# A nanobody against an Actinomycetota cupin

The target is a cupin domain-containing protein from Actinomycetota.

Target sequence: MTFVEESPERLVMDVVWPRPGHRAAEHVHPSQEERWTVLEGRAAFAIGGVEHEAGPGETVVAPAGVRHLAWNPTDAPVRLRVELAPALRWRSFVERLFAGEDPVALLAEFADEVRRP

Starting nanobody, numbered sequentially along the chain: QVQLVESGGGLVQAGGSLRLSCAASGLAAELYLVGWFRQAPGKEREFVAAIDYDGGTDYADSVKGRFTISRDNSKNTQYLQMNSLKPEDTAVYYCAAVSNLLGYPRDKYHYWGQGTQVTVSS

Predicted structure:
Amino acid sequence: MTFVEESPERLVMDVVWPRPGHRAAEHVHPSQEERWTVLEGRAAFAIGGVEHEAGPGETVVAPAGVRHLAWNPTDAPVRLRVELAPALRWRSFVERLFAGEDPVALLAEFADEVRRP
Amino acid sequence: QVQLVESGGGLVQAGGSLRLSCAASGLAAELYLVGWFRQAPGKEREFVAAIDYDGGTDYADSVKGRFTISRDNSKNTQYLQMNSLKPEDTAVYYCAAVSNLLGYPRDKYHYWGQGTQVTVSS
């Protein structure tokens, strides 16, 4: 994961899922829009319970308050550009989660920014 | 406190079968990807299999078609059914878990069991 842009208005990061991905745990951003642009490969999304697939150059949007998850449904790598608007403290959440902090404790601390549906 | 406890290892002849179990405690199952790694003497630890909360699976090429991973979310337990075992499958098998809230790479698993020895005699 690489952070590409950070301002109060948005956080932009690039992610790579190198092989068939497991479904990420479904979550909701109460006050942030999440946006995925596929840079390479194909990705799958569930937005408000409705499944989508997207290929290179295509964009999928989860509006604020709408439950969502994403995964790599293919045997090939996928590259995604992910945007959160506004940024809030999302970089801190992602870095701490990636460092191995307990996701239950993080969800409780960041409950105004991310929740389980 | 997250704890992972493996069981089911042992000695088996080539062509035989074993079933490994991994009981987890202190984790919310829906937030974790769980899987198996193995380490043979003098070798680096290698990925074997993983399964997500929804039953999506992934396997190393060397075990595909012979090993089957499953999980029982009601018991917070995962299983590795190992069939058609070969001497090169001899290793310590480790249960592992990582948060899957954002779909992070599996090579950075954060929780590990103590390991269980599997020995396949020729």

All structures and binding outcomes here are computed predictions, not experimental measurements.

## CDR3 and its neighbors

The first trial is L101P+Y111H. In CDR3, L101 packs against target H27, F93, L97 and L107, while Y111 grazes target G100. The pair is computed to be strongly unfavorable, and the starting design remains the template for further substitutions. No reliable binding pose emerges, possibly because proline shortens the side chain and constrains the loop.

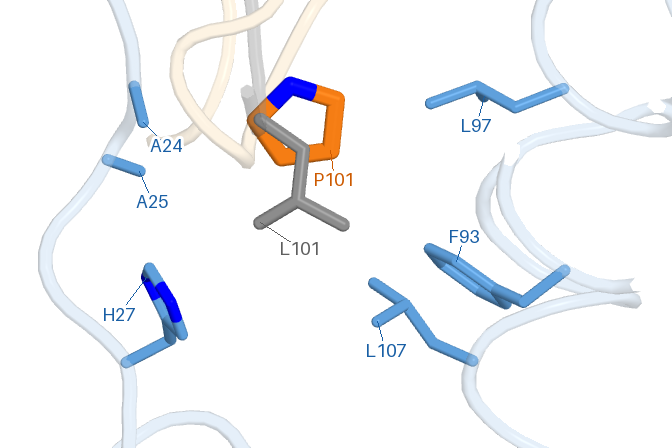
L101P near target H27, F93, L97 and L107, with the old side chain gray, the new one orange and target residues blue. Here and below, any dashes link polar atoms that lie close in one sampled model; the text follows the consensus of the predictions, so the two can differ.

Y104I replaces a CDR3 ring lying against target M1 and F98. The modelled interaction is essentially unchanged, and the template stays. Isoleucine touches target L97 and F98, suggesting that an aliphatic side chain can serve here too.

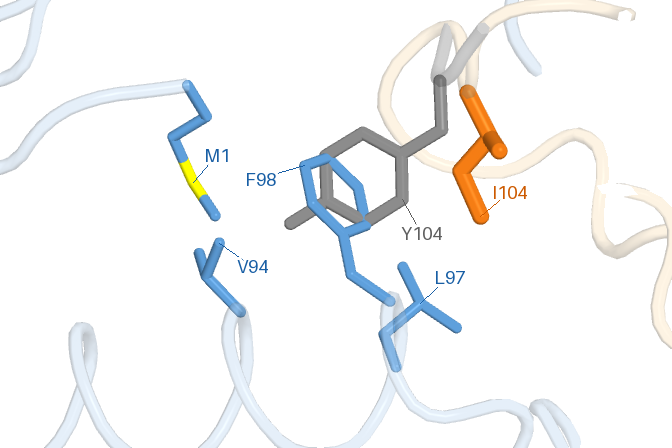
Y104I with target M1, L97 and F98.

In D52N+G103V, D52 of CDR2 hydrogen-bonds to target H22 and the R23 backbone, and the backbone of G103 bonds to target W17. The modelled interaction gets stronger, and this variant becomes the template. N52 keeps the R23 bond and still rests on H22, while V103 packs against W17. Added nonpolar contact may outweigh the lost hydrogen bonds, though neither substitution is tested alone.

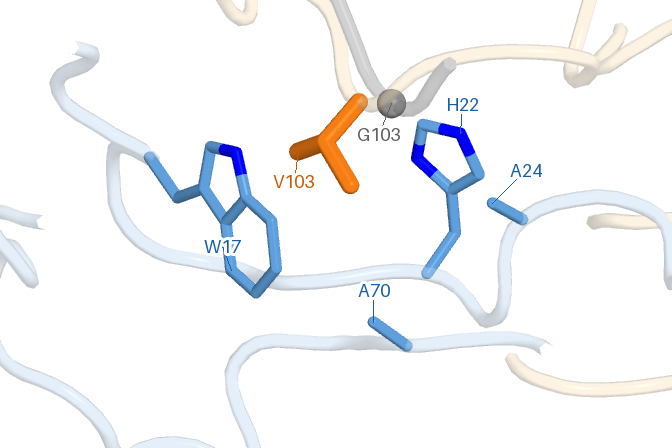
G103V with target W17, H22 and A24.

## Around target P103 and F98

L31Q+S99Y changes two residues touching target P103; L31, in CDR1, also reaches target V104, L107 and R116. The modelled interaction gets much weaker, so both are discarded. Q31 keeps only R116, while Y99 adds L107 and a hydrogen bond to R116. The pose shifts, perhaps to accommodate the ring.

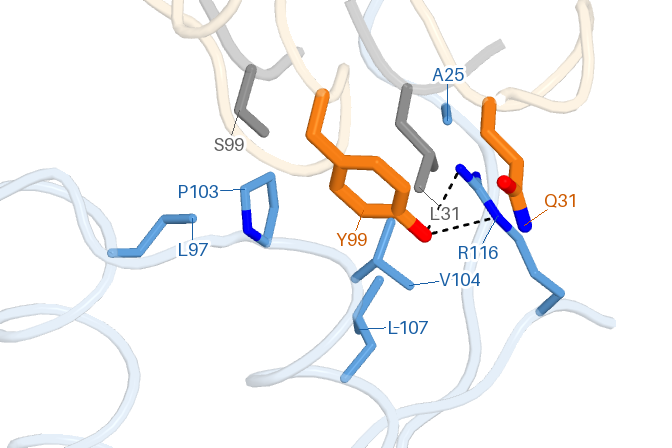
L31Q+S99Y among target P103, V104, L107 and R116.

Y32S+L102I alters Y32, which rests on target P103, and L102, which contacts target V94, L97 and F98. This combination is computed to be very unfavorable and is dropped. The model finds no dependable pose; losing the ring or branching closer to the backbone could each spoil the packing.

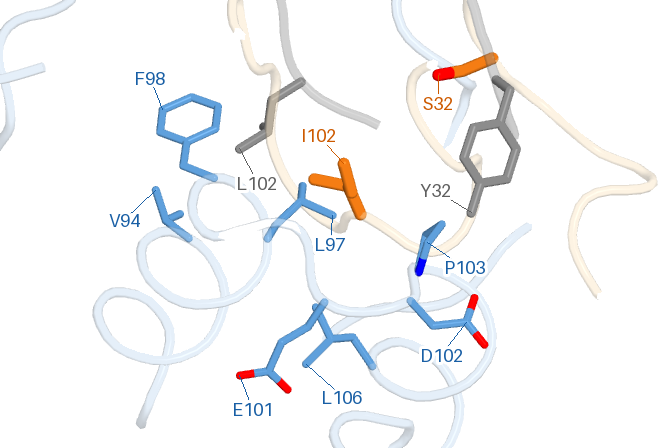
Y32S+L102I overlaid on the template's pose, near target L97, F98 and P103.

Next is L31V+Y104K. L31 covers the patch around target P103, while Y104 now packs against target F98 and bonds to the L97 backbone. The modelled interaction weakens sharply, and the template is retained. With no credible pose, the cause is uncertain, but valine has less reach and lysine brings charge to a nonpolar surface.

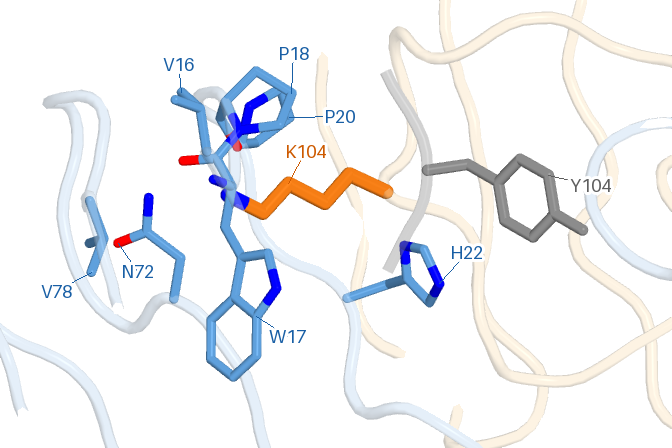
L31V+Y104K overlaid on the template's pose, showing position 104 with target W17, P18 and P20.

L31E+Y111N changes the same leucine along with Y111, whose hydrogen bond goes to the target G100 backbone. The result is computed to be unfavorable and is not kept. E31 touches target V104 and forms a salt bridge with R116, while N111 makes no lasting contact. The new ion pair apparently cannot repay the combined losses.

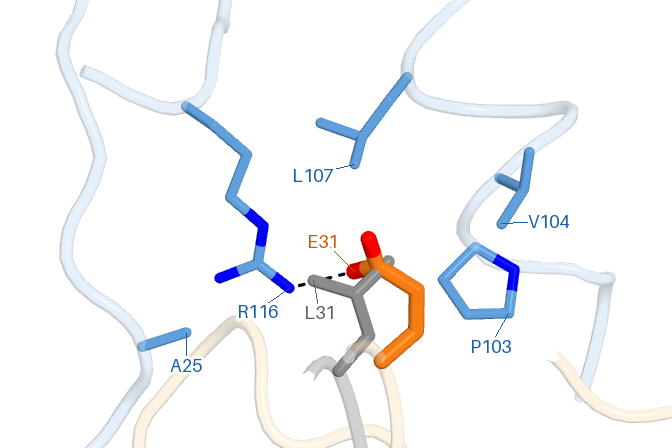
L31E with target V104, L107 and R116.

## Both flanks of the interface

In D54N+Y104E, D54 of CDR2 starts in a salt bridge with target R23, and Y104 lies against target L97 and F98. The modelled interaction gets weaker, leaving the template in place. N54 disengages, and E104 keeps only F98. Either the lost ion pair or a carboxylate beside nonpolar residues could be responsible.

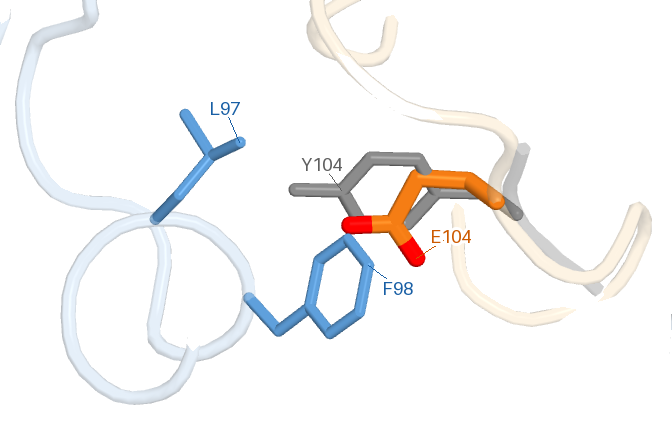
Y104E beside target L97 and F98.

Y32M+N52H replaces the ring on target P103 and the amide that touches target H22 and bonds to the R23 backbone. Computed to be highly unfavorable, the pair is set aside. M32 and H52 still touch P103 and H22, but the R23 bond disappears, as does the binder's L33 contact with H22. Histidine may fit this site poorly.

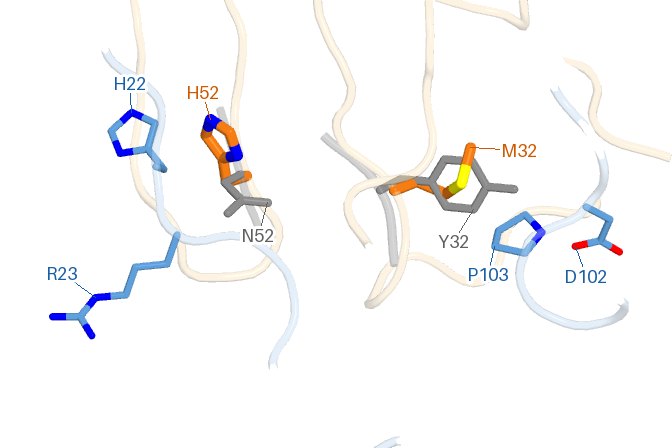
Y32M+N52H with target H22, R23 and P103.

L101Y enlarges a side chain seated among target L97, P103 and L107. The modelled interaction gets far weaker, and leucine stays. Tyrosine reaches target A25, H27, F93, L97, L107 and V114, so lack of contact does not explain the result. The pocket may be crowded, or unsuited to a hydroxyl.

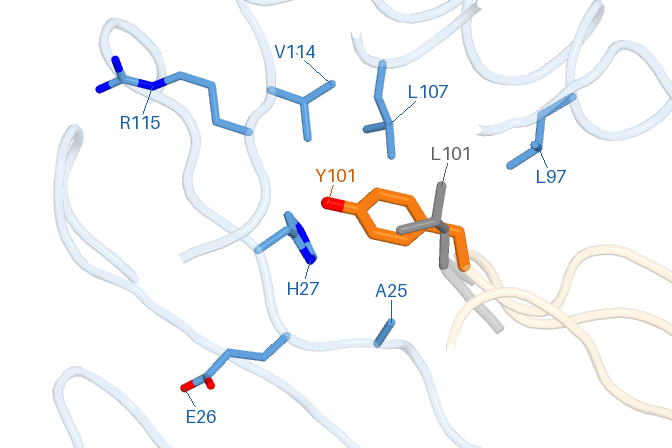
L101Y among target A25, H27, L97, L107 and V114.

Y32D+D58G removes the contact of Y32 with target P103 and that of D58, in CDR2, with target P20. The change is computed to be strongly unfavorable and is abandoned. No trustworthy pose results, plausibly because both flanks lose packing together.

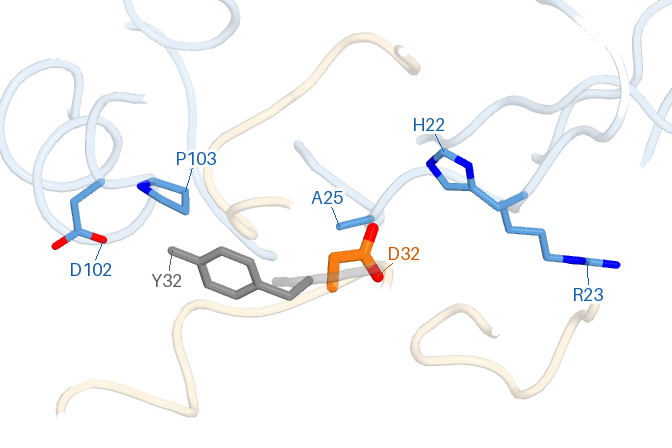
Y32D overlaid on the template's pose, near target D102 and P103.

D54V+S99D changes the aspartate paired with target R23 and the serine touching target P103. The modelled interaction becomes much weaker, so neither carries forward. V54 has no persistent partner, and the binder's N52 loses target H22 and R23. D99 meets target L97 and P103, where burying a charge is probably costly.

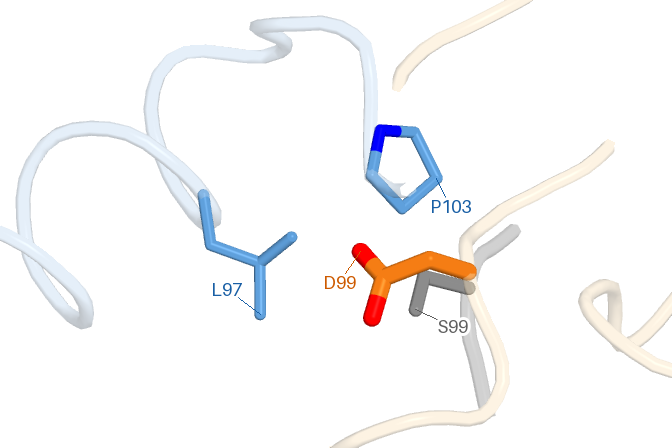
S99D with target L97 and P103.

## Along CDR3

S99K+Y104W enlarges S99, beside target P103, and Y104, beside target L97 and F98. Together they are computed to be very unfavorable, and the template holds. K99 bonds to the L97 backbone and W104 keeps F98, but the pose moves and CDR2 loses contacts with target P20 and H22. Extra bulk may displace the nanobody.

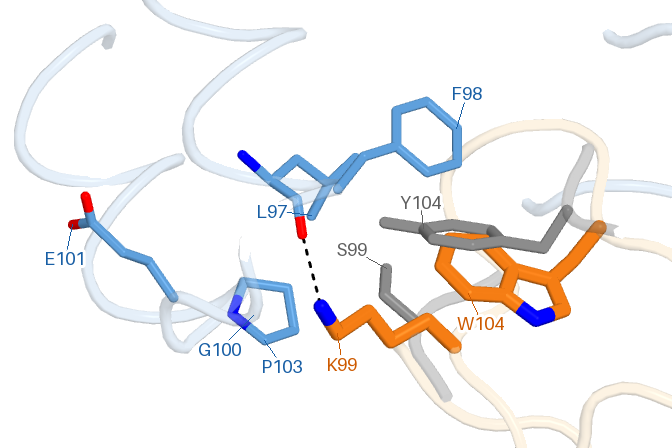
S99K+Y104W with target L97, F98 and P103.

L102R+V103Y replaces the leucine on target V94, L97 and F98 and the valine on target W17. The modelled interaction weakens greatly, and the pair is rejected. No well-defined pose remains; a charge and a large ring may be hard to fit on these hydrophobic surfaces.

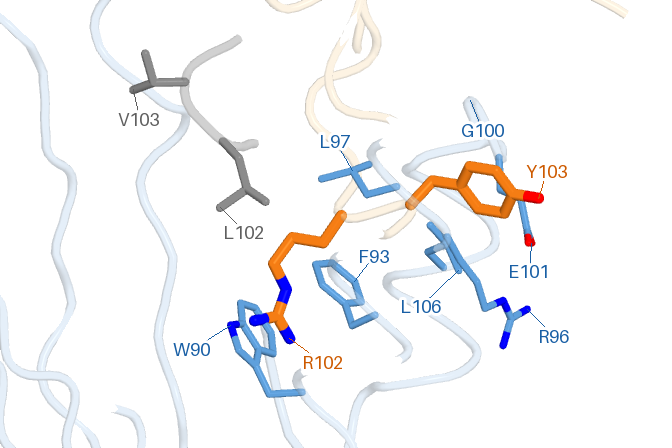
L102R+V103Y overlaid on the template's pose, near target W90, F93 and L97.

## Around target H22 and F93

In A50S+R106Y, A50 of CDR2 has no regular target contact, while R106 of CDR3 touches target P20 and lies near the like charge of R19. The pair is computed to be favorable and becomes the template. S50 hydrogen-bonds to target H22, Y106 packs against target F98, and the binder's Y53 engages target A24 and A25. The new contacts and relief of repulsion may both contribute.

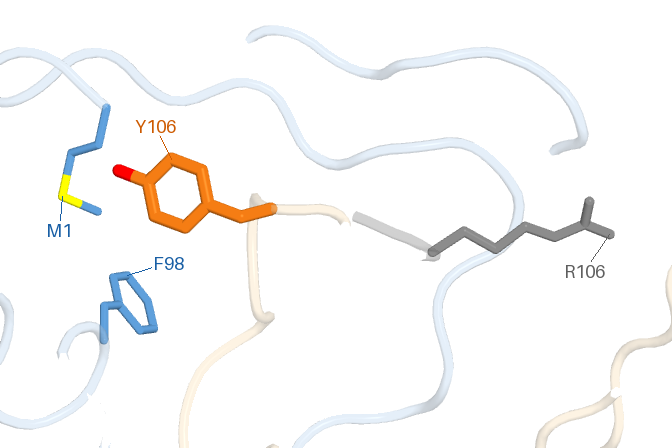
R106Y with target M1 and F98, the earlier binder overlaid on the variant's pose.

Y53F removes the hydroxyl from a CDR2 ring that rests on target A24 and A25 and bonds to the A24 backbone. The modelled interaction gets stronger, and the template takes up F53. The ring keeps both alanines, while the binder's N100 gains target A24 and its L102 gains target F93. The hydrogen bond may have been worth less than the cost of desolvating the hydroxyl.

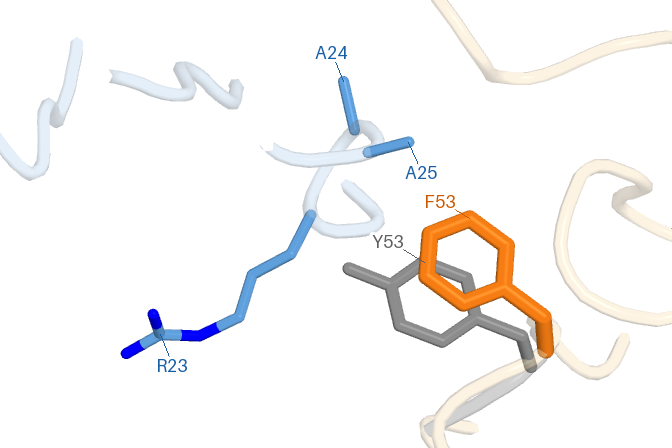
Y53F with target R23, A24 and A25.

L101I reshapes the side chain now touching target F93, L97 and L107. It is computed to be unfavorable, so leucine is retained. Isoleucine trades F93 for target P103. Alongside the tyrosine result, this suggests that the pocket selects for shape as well as hydrophobicity.

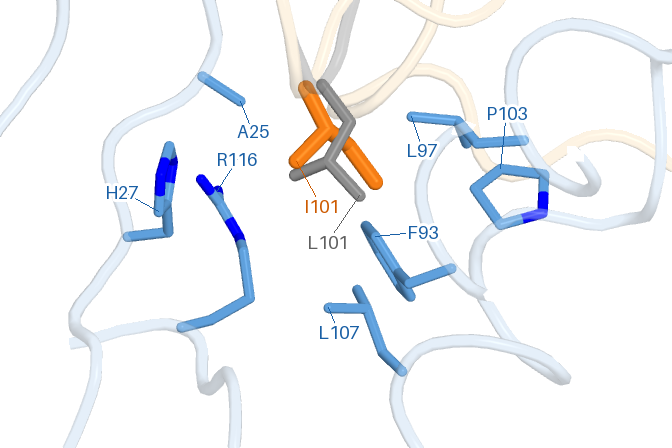
L101I among target F93, L97, P103 and L107.

S50A removes the hydroxyl bonded to target H22. The modelled interaction gets much weaker, and serine stays. Alanine only brushes H22; the binder's F53 also loses target A24 and A25, and its N100 loses the target R23 backbone. This isolated reversal suggests that the serine helps hold the nanobody against the whole target loop.

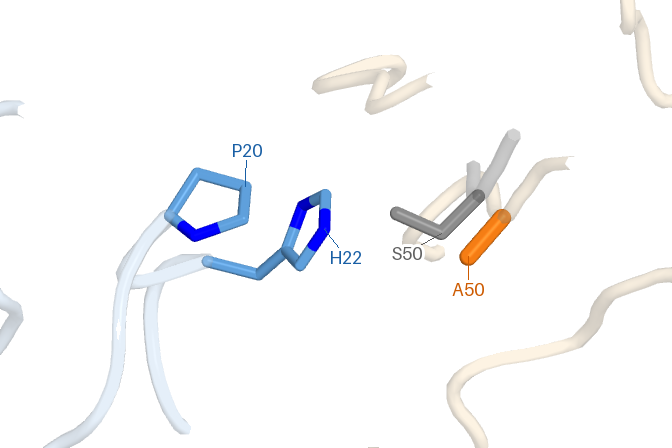
S50A with target P20 and H22.

## What the target asks of a binder

The best design carries A50S+D52N+Y53F+G103V+R106Y. Its modelled interface is confident, and its predicted binding is far stronger than that of the starting nanobody.

Final sequence: QVQLVESGGGLVQAGGSLRLSCAASGLAAELYLVGWFRQAPGKEREFVASINFDGGTDYADSVKGRFTISRDNSKNTQYLQMNSLKPEDTAVYYCAAVSNLLVYPYDKYHYWGQGTQVTVSS

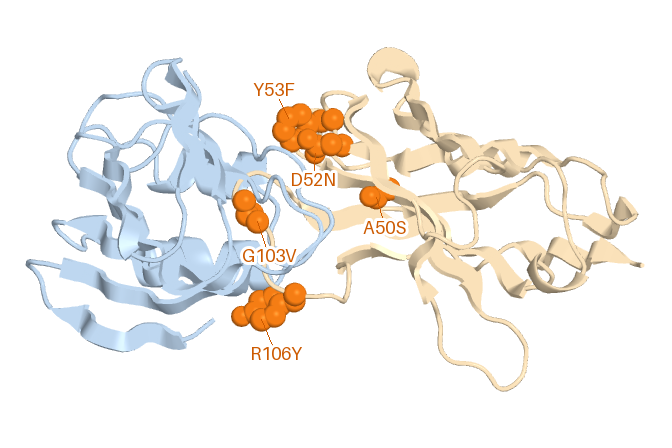
The final complex, with the target pale blue, the binder pale orange and side chains that differ from the start as orange spheres.

Along the target's H22–A25 loop, the predictions favor serine at binder position 50 to bond with H22, and phenylalanine at 53 to cover A24 and A25. N52 and N100 add hydrogen bonds to the loop's backbone, and D58 pairs with target R19.

On the target's helical face, they favor a hydrophobic CDR3. Leucine at 101 fits among target F93, L97 and L107 better than isoleucine or tyrosine. L102, Y104 and Y106 surround target F98, and V103 meets target W17, although the gains at 103 and 106 come only in paired substitutions. Isoleucine at 104 is tolerated in the starting design. In CDR1, L31 and Y32 cover target P103.

The predictions argue against charge at 102 or 104, bulk or charge at 99, and replacing L31, Y32 or D54, though these cautions all rest on paired substitutions. They favor well-fitted nonpolar side chains and well-placed hydrogen bonds over simply adding contacts.